# A nanobody against a bacterial DUF1801 domain

The surface this nanobody covers is mostly helical, with charged and small nonpolar side chains bordered by loops and a short strand. It belongs to a bacterial DUF1801 domain-containing protein.

Target: METAAAFIDEKIRSLDDWRGVTLARMRQLIHEAEPEIVEEVKWRGTPVFSRGGIVCTGETYKSVIKLTLAKGAALPDPASLFNSSLEGNVRRAIDLHEGEKIDEAAVALNLAKKPKSR

Starting nanobody: QVQLVESGGGLVQPGGSLRLSCAASGITSDIYIMGWYRQAPGKQRELVARSLSSGITEYADSVKGRFTISRDNDKSTVYLQMNSLKPEDTAVYYCNIGVWNSDKGRLDPSWGQGTQVTVSS

All structures and binding outcomes here are computed, not measured. Numbering is sequential along each chain. Every replacement is in the binder, and each mutant is built from and compared with the incumbent, the best design so far.

## S53K and R106H

Problem: If we swap in S53K and R106H, does the predicted hold change?

Solution: Yes, it weakens greatly, leaving no reliable pose. The binder's S53, in CDR2, hydrogen-bonds to target R25, Q28 and E32, while its R106, in CDR3, only grazes target H31. Lysine may be too long for that polar site, but neither replacement is tested alone.

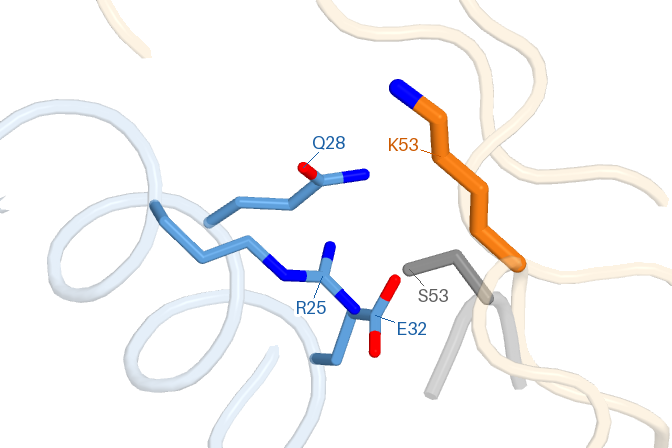
S53K, overlaid on the earlier pose, near target R25, Q28 and E32, with the old side chain gray, the new orange and target residues blue. The close-ups each come from a single predicted structure, whose polar contacts are dashed; a bond that most other predictions lack is treated as absent in the text.

## S53Q

Problem: Is S53Q good or bad news for predicted binding?

Solution: Bad news, and the placement becomes uncertain. Glutamine can also form hydrogen bonds, so serine's short reach to the target helix probably matters as much as its polarity.

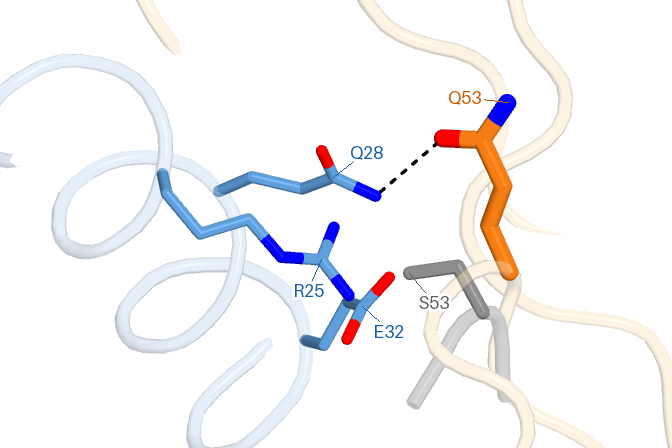
S53Q beside target R25, Q28 and E32.

## I33H

Problem: Does I33H do anything to modelled binding?

Solution: Yes, it weakens it, and no dependable pose emerges. The binder's I33, in CDR1, rests against target E32. A polar ring may fit there less well than branched hydrocarbon.

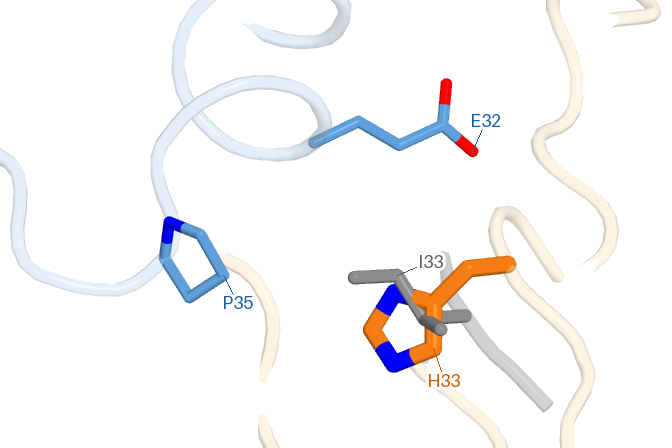
I33H with target E32 and P35.

## Y32F and G105T

Problem: Is the computed effect of Y32F with G105T enhancing, neutral or detrimental?

Solution: Strongly detrimental, with no settled pose. The binder's Y32, in CDR1, lies against target Q28 and E32, and its G105, in CDR3, skims target A5, H31 and E39. Losing the tyrosine hydroxyl or glycine's flexibility could be responsible.

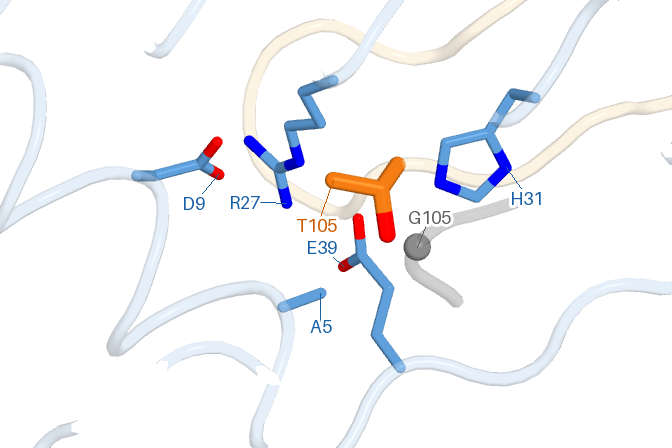
G105T, overlaid on the earlier pose, near target A5, D9, R27, H31 and E39.

## I56V and S102G

Problem: Do I56V and S102G help or hurt predicted binding?

Solution: They help, and this mutant becomes the incumbent. In CDR2, I56 contacts target A105, whereas the smaller valine meets both A105 and L109, suggesting a better seat on this nonpolar patch. Binder position 102, in CDR3, just brushes target A5 and D9 either way. The credit belongs to the pair.

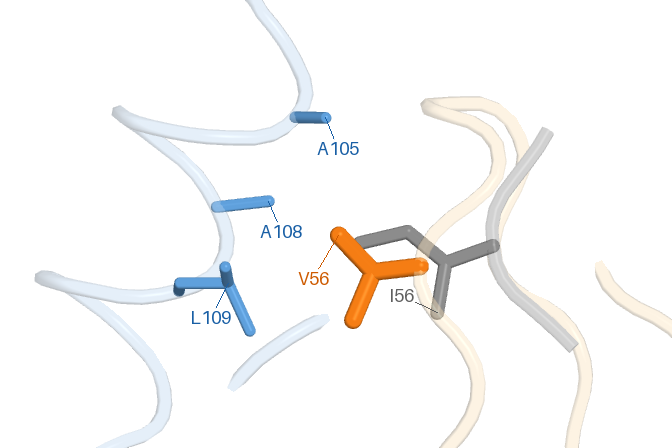
I56V beside target A105, A108 and L109.

## S53H and E58D

Problem: What are S53H and E58D likely to do to binding?

Solution: They are predicted to diminish it sharply, leaving the pose unresolved. Histidine replaces the serine now bonded to target R25 and E32, while aspartate shortens a CDR2 side chain that hardly reaches target A112. Crowding at binder position 53 is plausible but unproven.

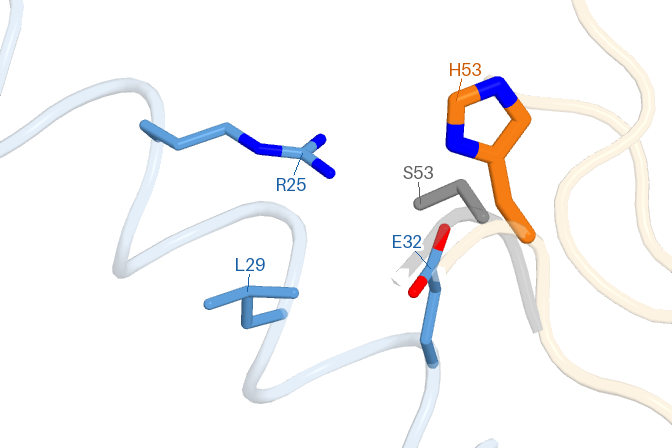
S53H with target R25, L29 and E32.

## S54Y and L107H

Problem: With S54Y and L107H swapped in, does the modelled grip differ?

Solution: Yes, it is far weaker, with no trustworthy placement. The binder's S54, in CDR2, sits against target E104, and its L107, in CDR3, against target H31. Either tyrosine's bulk or histidine's polarity could upset the fit.

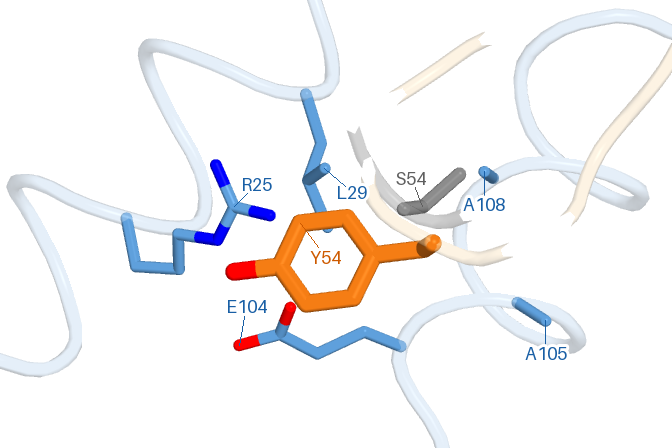
S54Y, overlaid on the earlier pose, near target R25, L29, E104, A105 and A108.

## V56I

Problem: Is V56I good or bad news for computed binding?

Solution: Very bad news, and the pose becomes unreliable. Valine's contacts with target A105 and L109 appear to matter in this incumbent. Yet the starting design accommodates isoleucine, so size alone cannot explain the drop.

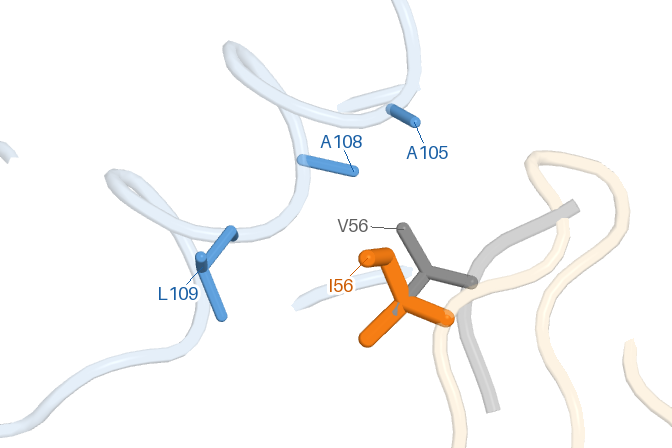
V56I beside target A105, A108 and L109.

## S53E and S54T

Problem: Do S53E and S54T do anything to predicted binding?

Solution: Yes, they weaken it severely, and no clear pose remains. Glutamate puts a longer, negative side chain where serine bonds to target R25 and E32, and threonine adds a methyl beside target E104. Repulsion from E32 and crowding are both possible.

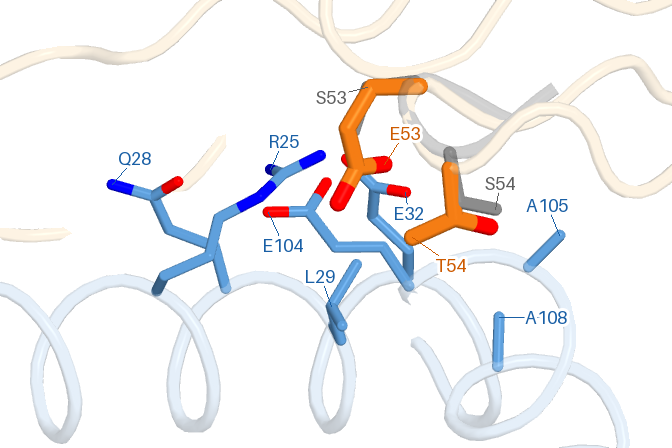
S54T and S53E, overlaid on the earlier pose, near target R25, Q28, L29, E32, E104, A105 and A108.

## I33H and V56W

Problem: How should the modelled effect of I33H with V56W be classified?

Solution: Strongly detrimental, without a credible pose. I33H, at the contact with target E32, already fares poorly alone in the starting design. Tryptophan may also overfill the space valine occupies against target A105 and L109.

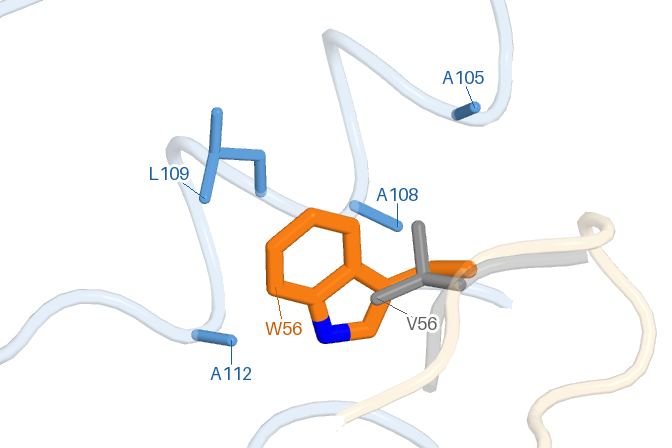
V56W with target A105, A108, L109 and A112.

## I33V and S54D

Problem: Do I33V and S54D help or hurt computed binding?

Solution: They hurt badly, leaving the placement in doubt. Valine offers less surface to target E32, and aspartate brings negative charge toward target E104. Either could account for the loss.

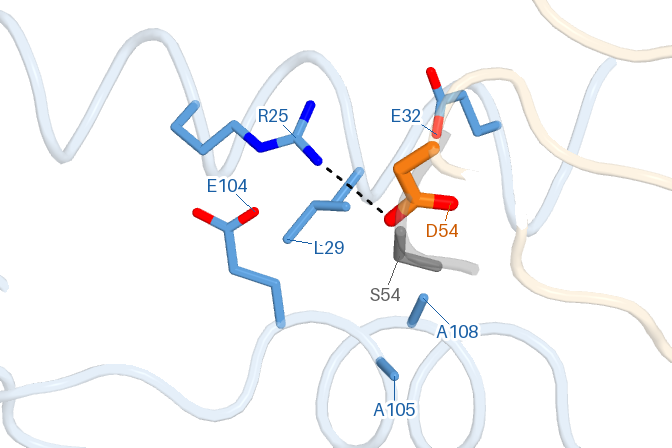
S54D near target R25, L29, E32, E104, A105 and A108.

## E58I

Problem: What is E58I likely to do to binding?

Solution: It is predicted to enhance it, giving a new incumbent. Glutamate scarcely meets target A112, but isoleucine settles against both A33 and A112, whose methyl groups presumably suit a hydrophobic partner. The binder's I33 also gains target P35. The gain comes despite binder S53 losing its bond to target R25 and binder S54 leaving target E104.

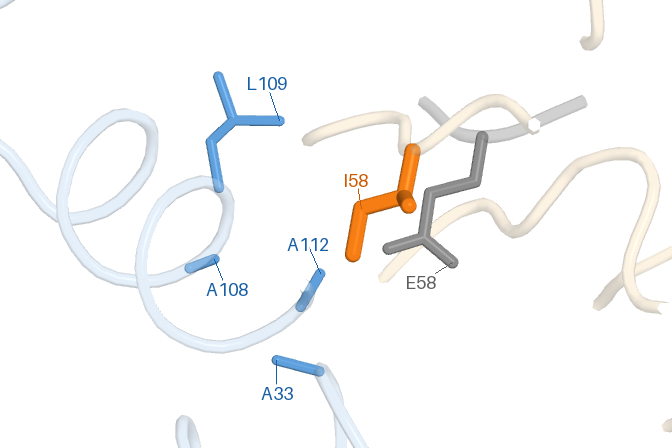
E58I beside target A33, A108, L109 and A112.

## V56I and P109Q

Problem: If we swap in V56I and P109Q, does the predicted hold change?

Solution: Yes, it improves, and both replacements enter the incumbent. In CDR3, proline has no lasting contact, whereas glutamine lies against target P35 and hydrogen-bonds to E36. The binder's I56 adds target E104 to valine's contact with A105. Target Q28 regains a hydrogen bond with binder S53 but loses contact with binder W100. The glutamine's new contacts may explain the gain, though it is not tested alone. The earlier V56I result evidently depends on context.

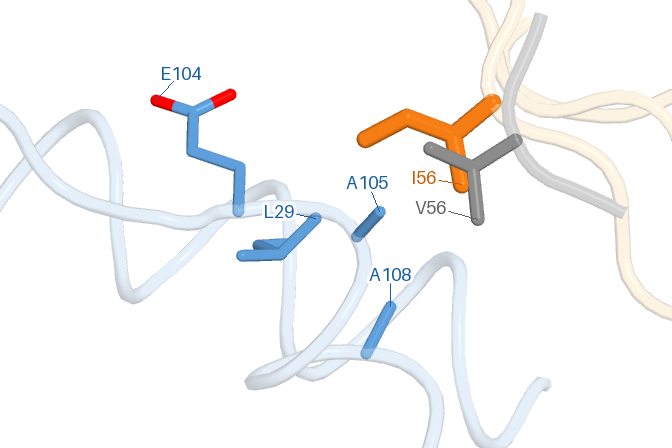
V56I with target L29, E104, A105 and A108.

## R50M and D103V

Problem: Are R50M and D103V good or bad news for modelled binding?

Solution: Very bad news. At CDR2 position 50, methionine keeps arginine's contact with target P35 but loses its hydrogen bond to the backbone of target A33, a plausible cause. In CDR3, D103V gives up faint contacts with target T3 and A5. The binder's Q109 also leaves P35, and new contacts from its I31 and W100 to target Q28 do not compensate.

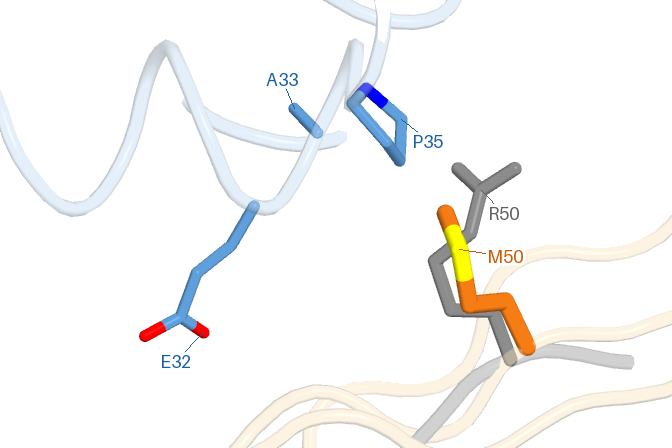
R50M near target E32, A33 and P35.

## R50W and I56N

Problem: Do R50W and I56N do anything to computed binding?

Solution: Yes, they weaken it greatly, with no convincing pose. Tryptophan may be unable to reproduce arginine's bond to the target's A33 backbone, and asparagine puts a polar group where isoleucine meets target E104 and A105. Their effects cannot be separated.

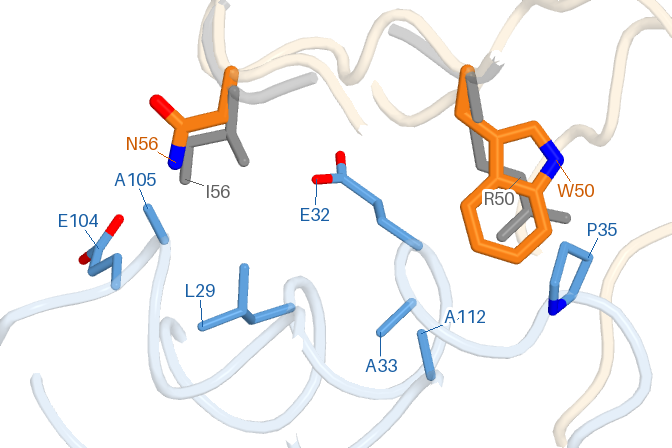
R50W and I56N, overlaid on the earlier pose, near target L29, E32, A33, P35, E104, A105 and A112.

## G102F and K104V

Problem: Is the predicted effect of G102F with K104V enhancing, neutral or detrimental?

Solution: Detrimental. Both lie in CDR3 at the interface's edge. Binder position 102 trades a faint contact with target A5 for one with D9, and position 104 still grazes A5. Binder G105 even gains a backbone hydrogen bond to target H31, so the contacts do not explain the decline.

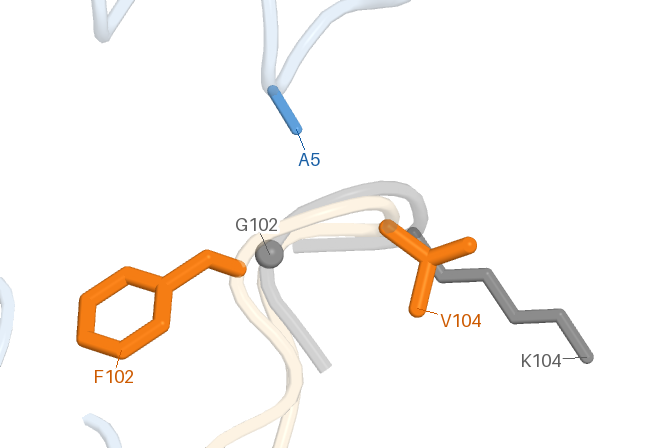
G102F and K104V beside target A5.

## What the target wants

The best design carries E58I, S102G and P109Q, with position 56 back at isoleucine. It is predicted to bind far better than the start, with a confidently modelled interface.

Final nanobody: QVQLVESGGGLVQPGGSLRLSCAASGITSDIYIMGWYRQAPGKQRELVARSLSSGITIYADSVKGRFTISRDNDKSTVYLQMNSLKPEDTAVYYCNIGVWNGDKGRLDQSWGQGTQVTVSS

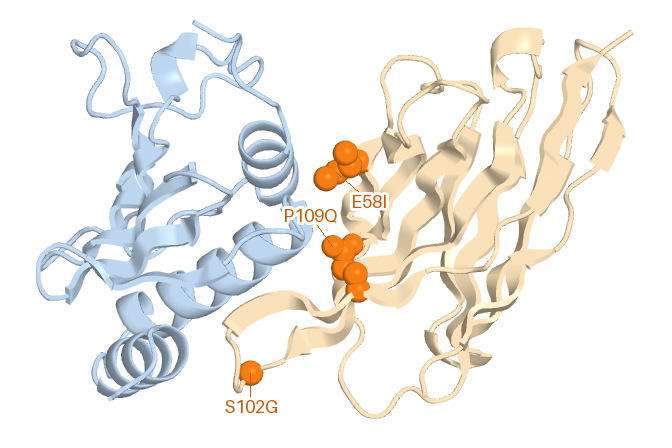
The final complex, with the target pale blue, the binder pale orange and side chains that differ from the start as orange spheres.

Around target E32, the predictions favor aromatic and aliphatic packing from binder Y32, I33 and L52, with a small hydroxyl at S53 bonding to target Q28 and E32. On the helix bearing target A105 and L109, they favor branched hydrophobic side chains: isoleucine at binder position 58, and valine or isoleucine at 56, depending on context.

Near target P35, they favor the hydrogen-bonding reach of binder R50 and Q109, directed at the target's A33 backbone and E36 respectively. The binder's W100 and L107 cover target H31 with large nonpolar side chains.

The clearest things to avoid are longer side chains at binder position 53 and histidine at 33. Replacing binder R50 or S54, or putting tryptophan or asparagine at 56, also looks unfavorable, though that evidence comes only from paired replacements.